An aspartate on the side of a helix sits in a cluster of antibody side chains, with arginines pairing against its charge and a tyrosine offering a hydrogen bond. It belongs to our target, an Hpt domain-containing protein from a Gammaproteobacteria bacterium.

Here is the target: MITDTSVVRISADLADLVPRYLNNRQSDLDAARQLLRDGDFYLLAGMAHRIRGSASSYGFVGLDVIAKAIERAAQQRDSADIEHHLQALERFLQNVEVAYV

And here is the antibody Fv we start from: VH: EVKLQESGPSLVKPSQTLSLTCSVTGDSIKSAYWSWIRQFPGNRLEYMGFVSASGSTEYNPSLKSRISITRDTSKNQYYLDLNSVTTEDTAVYYCANTSGIYWGQGTTVTVSS VL: DIELTQSPATLSVTPGNSVSISCRASQSIIDIFGRQRLFWYQQKSHESPRLLIKYATTLESGIPSRFSGSGSGTDFTLSINSVETEDLAVYFCQQNLSFPATFGGGTKLEIK

Predicted starting complex, target first:
């Protein structure tokens, strides 16, 4: 993430929804880590696919990119690569700042 | 067929480090998540921690900083080190995959002077 | 940590009769997919645990159909219909919703 572009610009119409939306992504991260421990790549790919759809709708471009990577790695059953991208998701959720426009 | 086998000493003195090896055959340890679980006298089971497909670890807080799980991908083995043992660490130690489908046979470790 | 309480601690049964083993979780163990993250294991003397049931109700491959699981939220049951002498074992429930995974205290099934 470029430091002066780390702020995500989201429609002000969504301002009331964004905090819960992001909190739900933390639950997704925890669940994805457990799915990986289960070896459940099918459900993991499905979850990543749903995150892509919602991220795109909100305008979270970085989240969409991360979810695409997770989905692709899960389709390839590449446990280490999935883990790498889940770490990227974790960093995103820890650092994301939103400006409403 | 995936097989796991524990090895290591059966007797460890208090304050020493308990070191165990799990040898895995039938799959690469880089492809999955691997755990250590122990069973105390009286049957109580305790999940100790795991090493991930990338080599990251997560440990039961009850073991604090005493536990270390490592691996050697060239030997297809992963390891348990438990520092500063007491008689309360006497247990059967199992290696297993994190889904709980594959278990080793278990190795009994007694901590006694 | 999520605590699991099994009951009874010991159970004696005549072969051919049915039994139920209870496991109660200190909090709900439903994941975001609606699955109950409750697992049942069988451990025969001098053996490692063997996975019987995953996600509260799903029989693991190779497990006899006389074993079944039920329950949701915090209350779960392992049922063994028409118990056989080979079912002599200790039975454990396990949760893995929250790390660390935790086990119940075990139920010893004795055959009369």
């Amino acid at each position: 993430m470029i430091t002066d572009t780390s702020v995500v610009r989201i429609s002000a119409d969504l301002a009331d929804l964004v905090p819960r939306y992001l909190n739900n992504r933390q639950s997704d991260l925890d669940a994805a880590r457990q799915l990986l421990r289960d070896g459940d790549f099918y459900l993991l790919a499905g979850m990543a696919h749903r995150i892509r759809g919602s991220a795109s709708s909100y305008g979270f471009v970085g989240l969409d990119v991360i979810a695409k990577a997770i989905e692709r790695a899960a389709q390839q059953r590449d446990s280490a690569d999935i883990e790498h991208h889940l770490q990227a998701l974790e960093r995103f959720l820890q650092n994301v700042e939103v400006a409403y426009v | 067929e995936v097989k796991l086998q524990e090895s290591g000493p059966s007797l460890v003195k208090p304050s020493q480090t308990l070191s165990l090896t799990c040898s895995v055959t039938g799959d690469s340890i880089k492809s999955a998540y691997w755990s250590w679980i122990r069973q105390f006298p009286g049957n109580r089971l305790e999940y100790m921690g795991f090493v991930s497909a990338s080599g990251s670890t997560e440990y039961n807080p009850s073991l604090k900083s005493r536990i270390s799980i490592t691996r050697d991908t060239s030997k297809n083995q992963y390891y348990l080190d438990l520092n500063s043992v007491t008689t309360e660490d006497t247990a059967v130690y199992y290696c297993a995959n994190t889904s709980g489908i594959y278990w080793g046979q278990g190795t009994t470790v007694t901590v006694s002077s | 940590d999520i605590e699991l309480t099994q009951s009874p601690a010991t159970l004696s049964v005549t072969p051919g009769n049915s039994v139920s083993i209870s496991c109660r979780a200190s909090q709900s163990i439903i994941d975001i997919f609606g699955r109950q993250r409750l697992f049942w294991y069988q451990q025969k003397s001098h053996e490692s645990p063997r996975l019987l049931i995953k996600y509260a109700t799903t029989l693991e491959s190779g497990i006899p159909s006389r074993f079944s699981g039920s329950g949701s939220g915090t209350d779960f049951t392992l049922s063994i219909n028409s118990v056989e002498t080979e079912d002599l074992a200790v039975y454990f429930c396990q949760q893995n919703l929250s790390f660390p995974a935790t086990f119940g205290g075990g139920t010893k099934l004795e055959i009369k």

Every structure and outcome we discuss is computed, and none is measured. Antibody residues carry HC or LC, for heavy or light chain, and are numbered sequentially along each chain. Unlabelled residues are the target's.

That aspartate is Asp38. Beside it, Arg37 lies against the heavy chain, whose CDR-H2 also reaches Glu83. Each design edits the baseline, our best design so far, beginning with this Fv.

We begin with HC Ser99 to Asn, LC Arg37 to His and LC Tyr55 to Asn, a design predicted to bind far worse. The original residues converge on Asp38 from CDR-H3, CDR-L1 and CDR-L2, supplying packing, a salt bridge and a hydrogen bond. No reliable pose emerges, plausibly because that cluster is disrupted.

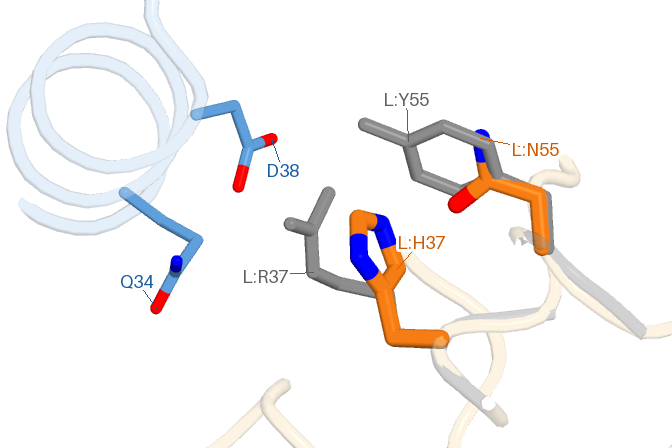
LC Arg37 to His and LC Tyr55 to Asn are overlaid on the baseline pose, with old side chains gray, new ones orange, and target Gln34 and Asp38 blue. In every panel, a dashed line is a polar contact in that particular model; the description keeps to bonds found in a majority of the models.

HC Ser31 to His, in CDR-H1, leaves predicted binding about the same. Both residues hydrogen-bond to Ser79 through their backbone, a contact that needs no particular side chain. We keep the serine.

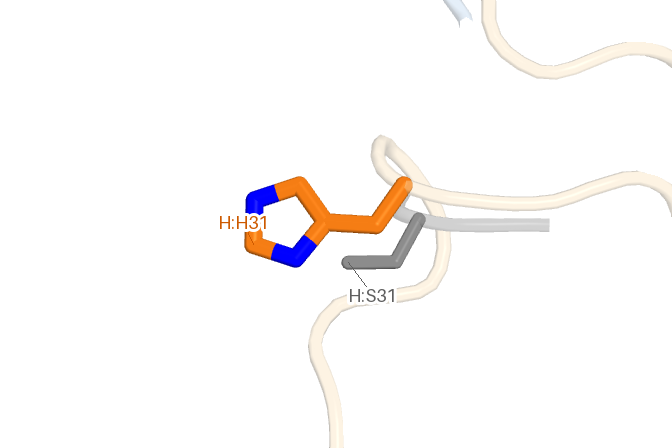
HC Ser31 to His has no target residue close enough to draw.

HC Ala53 to His, in CDR-H2, is computed to be strongly unfavorable. The alanine's methyl rests against Ser79 and Ala80, and with histidine the docking becomes uncertain. A ring probably needs more room than this spot offers.

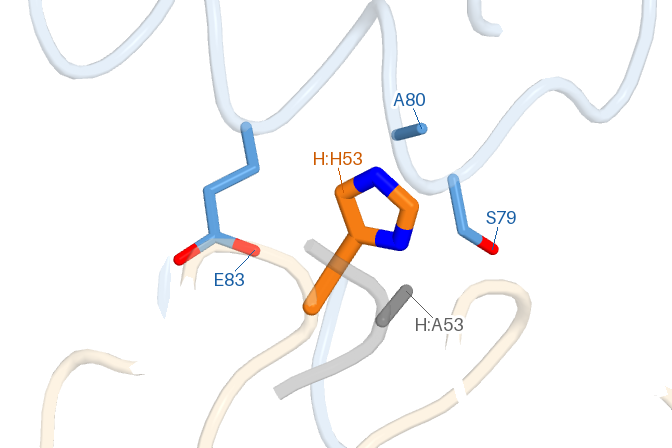
HC Ala53 to His appears with Ser79, Ala80 and Glu83.

HC Ala53 to Tyr with LC Gln36 to Ser gives a much poorer predicted binder, with no dependable pose. LC Gln36 has no steady target contact to lose, so suspicion falls on crowding near Ser79 and Ala80.

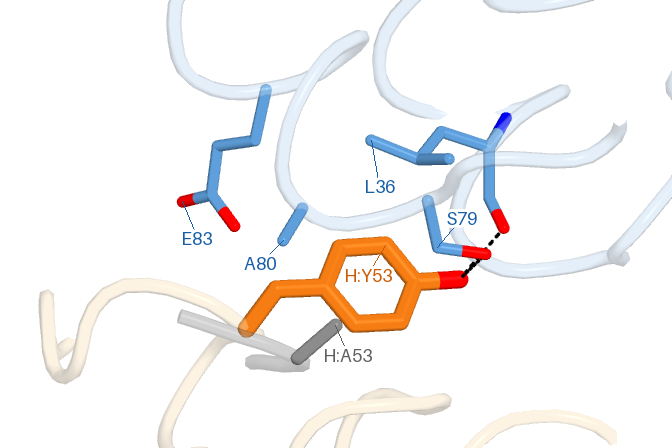
HC Ala53 to Tyr appears with Leu36, Ser79, Ala80 and Glu83.

Together, HC Tyr33 to Glu, HC Ser54 to Asn and HC Thr98 to Ser are expected to reduce affinity sharply. In the baseline, HC Tyr33 of CDR-H1 lies against Leu36 and Arg37 and, like HC Ser54, hydrogen-bonds to Glu83. HC Thr98, in CDR-H3, touches Arg37 and bonds to its backbone. The variant cannot be placed reliably, and we cannot blame one edit.

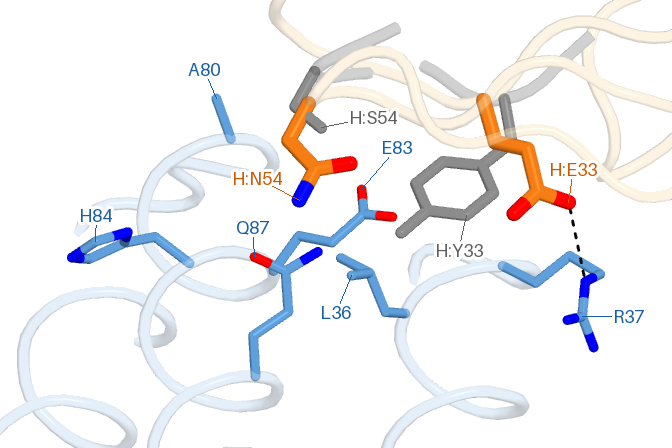
HC Ser54 to Asn and HC Tyr33 to Glu are shown near Leu36, Arg37 and Glu83.

HC Tyr33 to Arg, HC Thr98 to Ile and LC Phe33 to Leu are predicted to destabilize the complex severely. They alter both the contacts around Arg37 and the CDR-L1 ring covering Leu35, Leu43 and Met47. What replaces those contacts is unresolved.

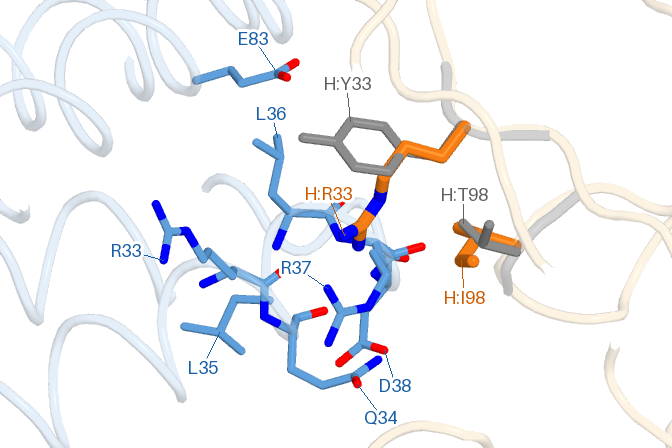
HC Tyr33 to Arg and HC Thr98 to Ile are overlaid on the baseline pose near Leu36, Arg37 and Glu83.

With HC Ser31 to Asp and HC Ser99 to Leu, the Fv is predicted to bind worse. The backbone bond to Ser79 and the packing against Asp38 survive, and LC Leu97 gains a backbone hydrogen bond to Gln34. But the short aspartate puts its charge near Asp78. That repulsion may be the cost, though the bulkier leucine could contribute.

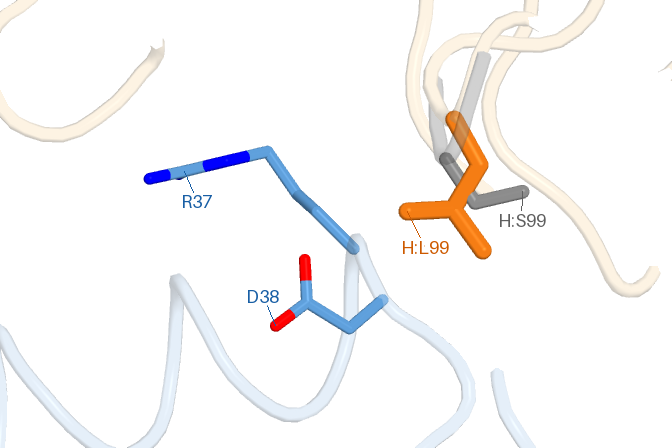
HC Ser99 to Leu appears with Arg37 and Asp38.

HC Tyr33 to Met, LC Arg35 to Ala and LC Arg37 to Lys are computed to be highly unfavorable. Both CDR-L1 arginines form salt bridges with Asp38, and LC Arg35 also pairs with Asp40. Alanine drops the charge and lysine reshapes it, but without a trustworthy pose we cannot separate this from losing the tyrosine.

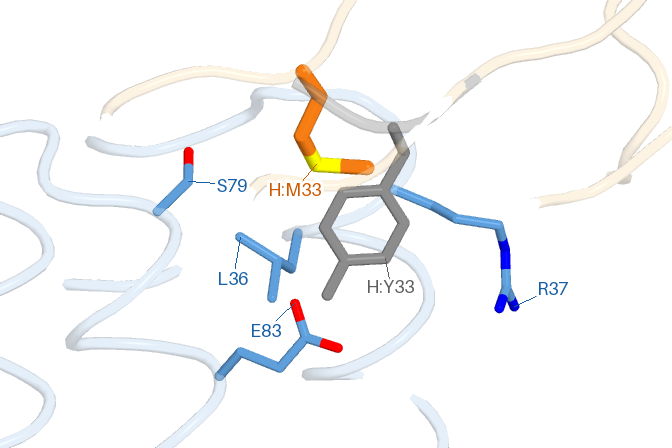
HC Tyr33 to Met appears with Leu36, Arg37, Ser79 and Glu83.

HC Thr98 to Glu, LC Arg35 to Asn and LC Arg37 to Asn make a far poorer predicted binder, with no settled docking. Neutral asparagines cannot replace the salt bridges to Asp38 and Asp40, and adding an acid nearby may compound the loss.

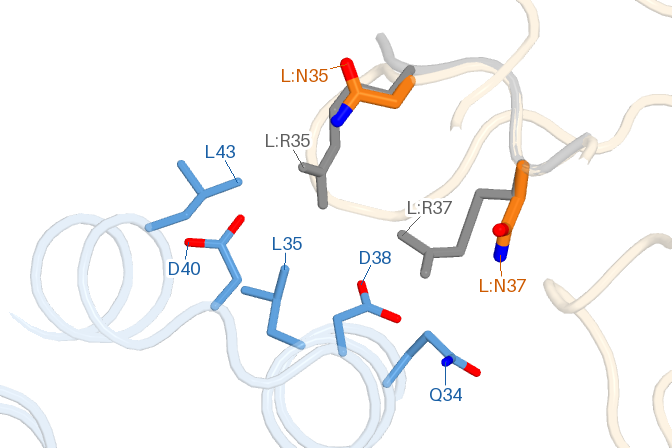
LC Arg35 to Asn and LC Arg37 to Asn are overlaid on the baseline pose near Gln34, Asp38 and Asp40.

Combining HC Thr98 to Trp, LC Phe33 to Leu and LC Tyr55 to His is expected to reduce affinity greatly. Contacts with Arg37, the hydrophobic patch around Leu43, and Asp38 are all at stake, and the new structure is too uncertain to say which matters most.

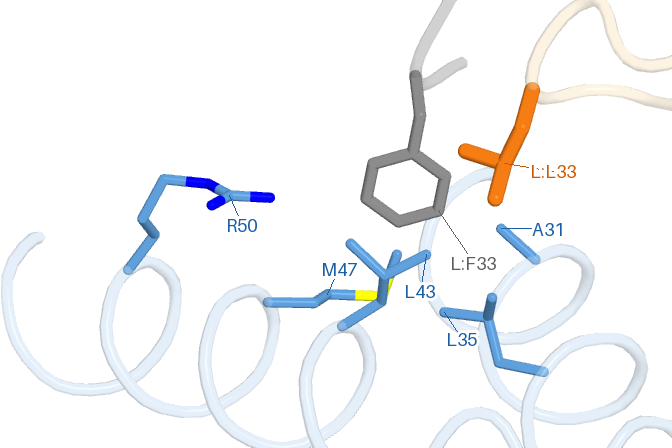
LC Phe33 to Leu appears with Leu35, Leu43 and Met47.

HC Phe50 to Gly, in CDR-H2, is computed to be roughly neutral. The ring's packing against Arg37 disappears, as do the HC Tyr33 bond to Glu83 and the contacts of HC Ser99 and LC Tyr55 with Asp38. Meanwhile HC Glu58 gains a salt bridge to Arg37, which may compensate. The baseline stays.

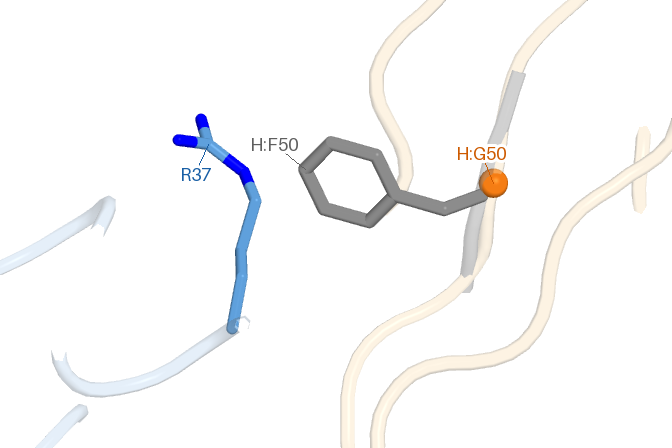
HC Phe50 to Gly is shown beside Arg37.

LC Arg35 to Tyr makes little difference to expected affinity. Its salt bridges give way to packing against Leu43, which LC Phe33 relinquishes. LC Tyr55 gains a hydrogen bond to Asp40, LC Ile32 reaches Ser27, and HC Ser99 bonds to Arg37 backbone to backbone. It looks like an even trade, and we do not carry it forward.

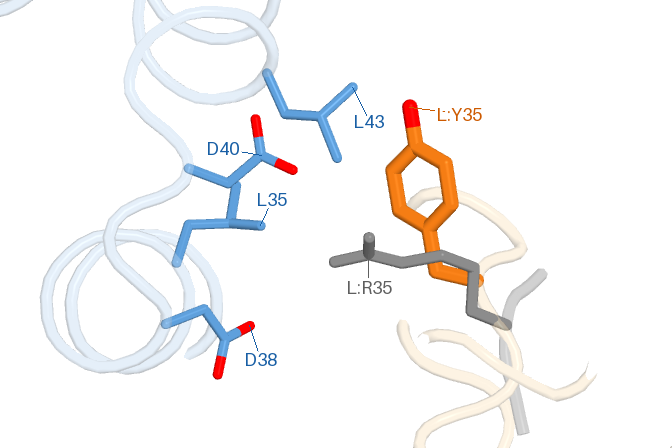
LC Arg35 to Tyr appears with Leu35, Asp38, Asp40 and Leu43.

The design with HC Ser54 to Asp and LC Phe33 to Leu is predicted to bind much worse. An acid replaces a hydrogen-bond partner of Glu83, inviting repulsion, while leucine may cover the hydrophobic patch less fully. With no credible pose, both remain inferences.

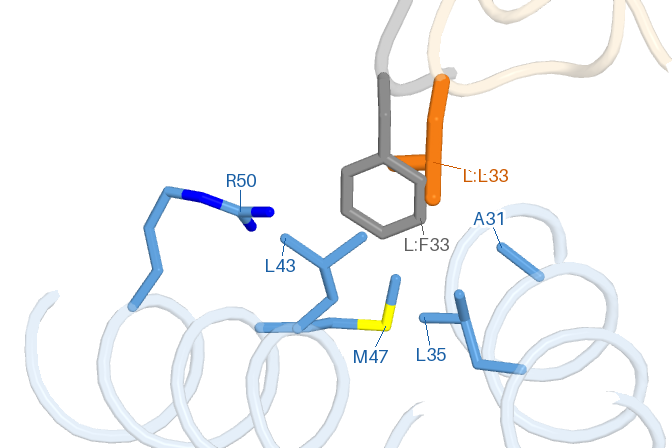
LC Phe33 to Leu is shown near Ala31, Leu35, Leu43 and Met47.

HC Tyr33 to Asp, HC Phe50 to Ala and HC Ser56 to Lys are predicted to destabilize the complex greatly. They remove the rings flanking Arg37 and a CDR-H2 hydroxyl that bonds to Glu83. No clear pose results, perhaps because so much packing goes at once.

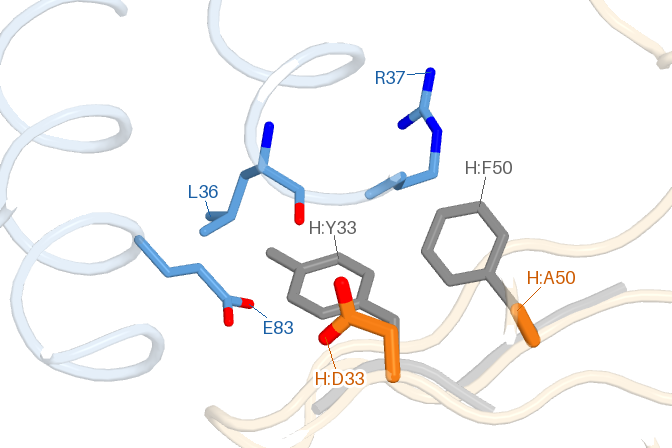
HC Tyr33 to Asp and HC Phe50 to Ala are overlaid on the baseline pose near Leu36, Arg37 and Glu83.

HC Tyr33 to Leu with HC Ser56 to Arg gives a better predicted binder, and both edits enter the baseline. Leucine keeps the contact with Leu36 but not Arg37. Both positions lose their hydrogen bonds to Glu83, and the new arginine sits near the like-charged Arg33. In return, HC Ser54 packs against Glu83 and HC Ser99 bonds backbone to backbone with Arg37. The loops may seat more snugly, but the contacts do not fully explain the gain.

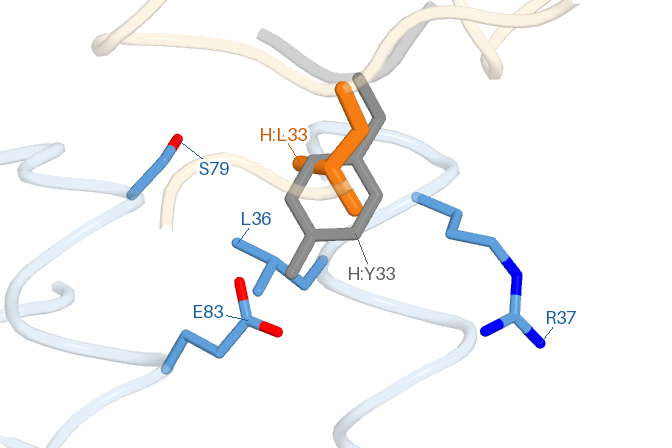
HC Tyr33 to Leu appears with Leu36, Arg37, Ser79 and Glu83.

HC Ser54 to Leu is expected to enhance affinity, and we carry it forward. In the baseline it replaces, the serine's hydroxyl bonds to Glu83 and Gln87. Leucine gives those up, retains the backbone bond to Glu83, and lies across Ala80, Glu83 and His84. This edit stands alone, so it earns the credit. Covering the helix surface is probably worth more than hydrogen bonds that water can also supply.

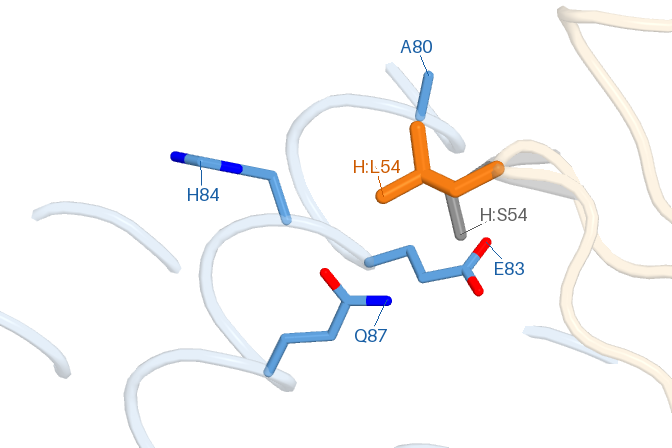
HC Ser54 to Leu appears with Ala80, Glu83, His84 and Gln87.

HC Ser31 to Glu, HC Ala32 to Met and LC Gln36 to Ser are computed to be favorable, and all join the baseline. The glutamate trades the backbone bond to Ser79 for packing against Phe41 and Arg77 and a salt bridge to Arg77. Its extra length may reach a partner that aspartate missed. HC Met32 only grazes Ser79, where alanine had no steady contact, and neither light-chain residue engages the target. Glutamate is the likeliest contributor, though no design isolates it.

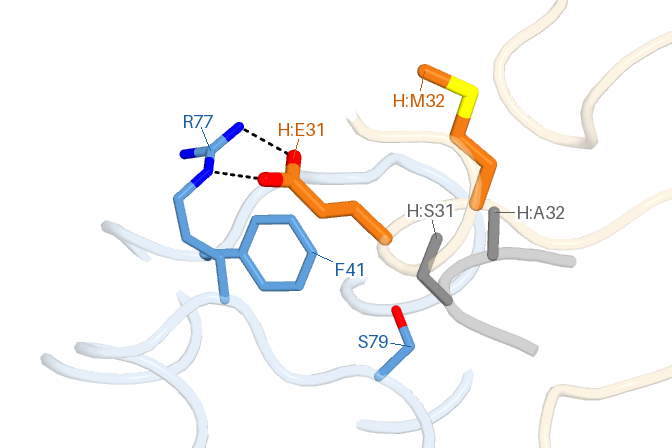
HC Ser31 to Glu and HC Ala32 to Met appear with Phe41, Arg77 and Ser79, with the previous binder overlaid on the new pose.

With HC Leu33 to Ala, HC Ala53 to Ile and LC Arg37 to Ser, the Fv is predicted to bind far worse, and the baseline stays. The edits shorten the side chain resting on Leu36, add branched bulk beside Ser79 and Ala80, and remove the arginine that lies against Gln34 and pairs with Asp38. Crowding at HC 53 would fit the earlier histidine and tyrosine designs, but the pose is unreliable and any of these edits could contribute.

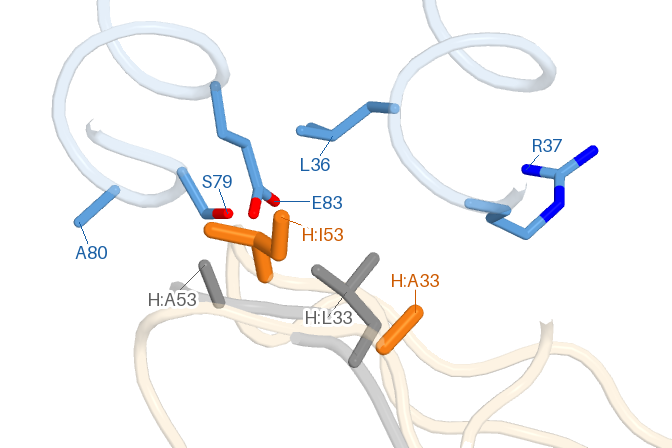
HC Ala53 to Ile and HC Leu33 to Ala are overlaid on the baseline pose near Leu36, Arg37, Ser79, Ala80 and Glu83.

The baseline we are left with is the best design overall, predicted to bind far better than the start, with a confidently modelled interface. It carries HC Glu31, HC Met32, HC Leu33, HC Leu54, HC Arg56 and LC Ser36.

Here is its sequence: VH: EVKLQESGPSLVKPSQTLSLTCSVTGDSIKEMLWSWIRQFPGNRLEYMGFVSALGRTEYNPSLKSRISITRDTSKNQYYLDLNSVTTEDTAVYYCANTSGIYWGQGTTVTVSS VL: DIELTQSPATLSVTPGNSVSISCRASQSIIDIFGRSRLFWYQQKSHESPRLLIKYATTLESGIPSRFSGSGSGTDFTLSINSVETEDLAVYFCQQNLSFPATFGGGTKLEIK

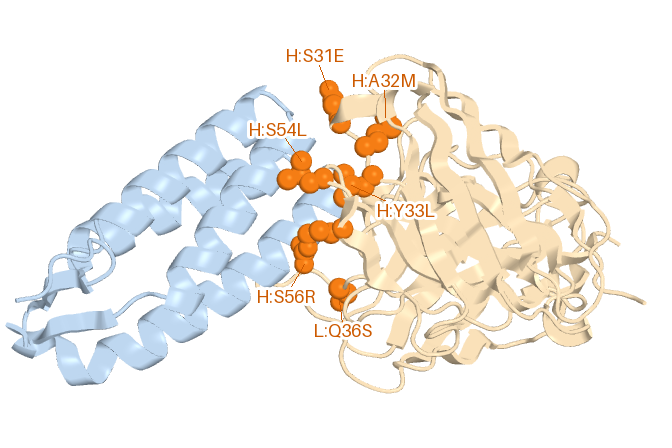
The whole final complex shows the target in pale blue, the binder in pale orange, and side chains changed from the start as orange spheres.

So what does this target want? On the heavy chain, the predictions favor a small residue at HC 53 and a hydrophobic leucine at HC 54, both bonding to Glu83 through their backbones. From combined edits, they also favor leucine at HC 33 against Leu36 and a long acidic side chain at HC 31 reaching Arg77.

They favor keeping HC Thr98 against Arg37, LC Arg37 and LC Tyr55 on Asp38, and the aromatic LC Phe33 over the hydrophobic patch, although none of these is edited alone. HC 50 and LC 35 can tolerate change, apparently when other contacts compensate. The predictions argue against bulk at HC 53 and, more tentatively, against charge at HC 33, short acids facing Asp78 or Glu83, and stripping several partners from Asp38 at once.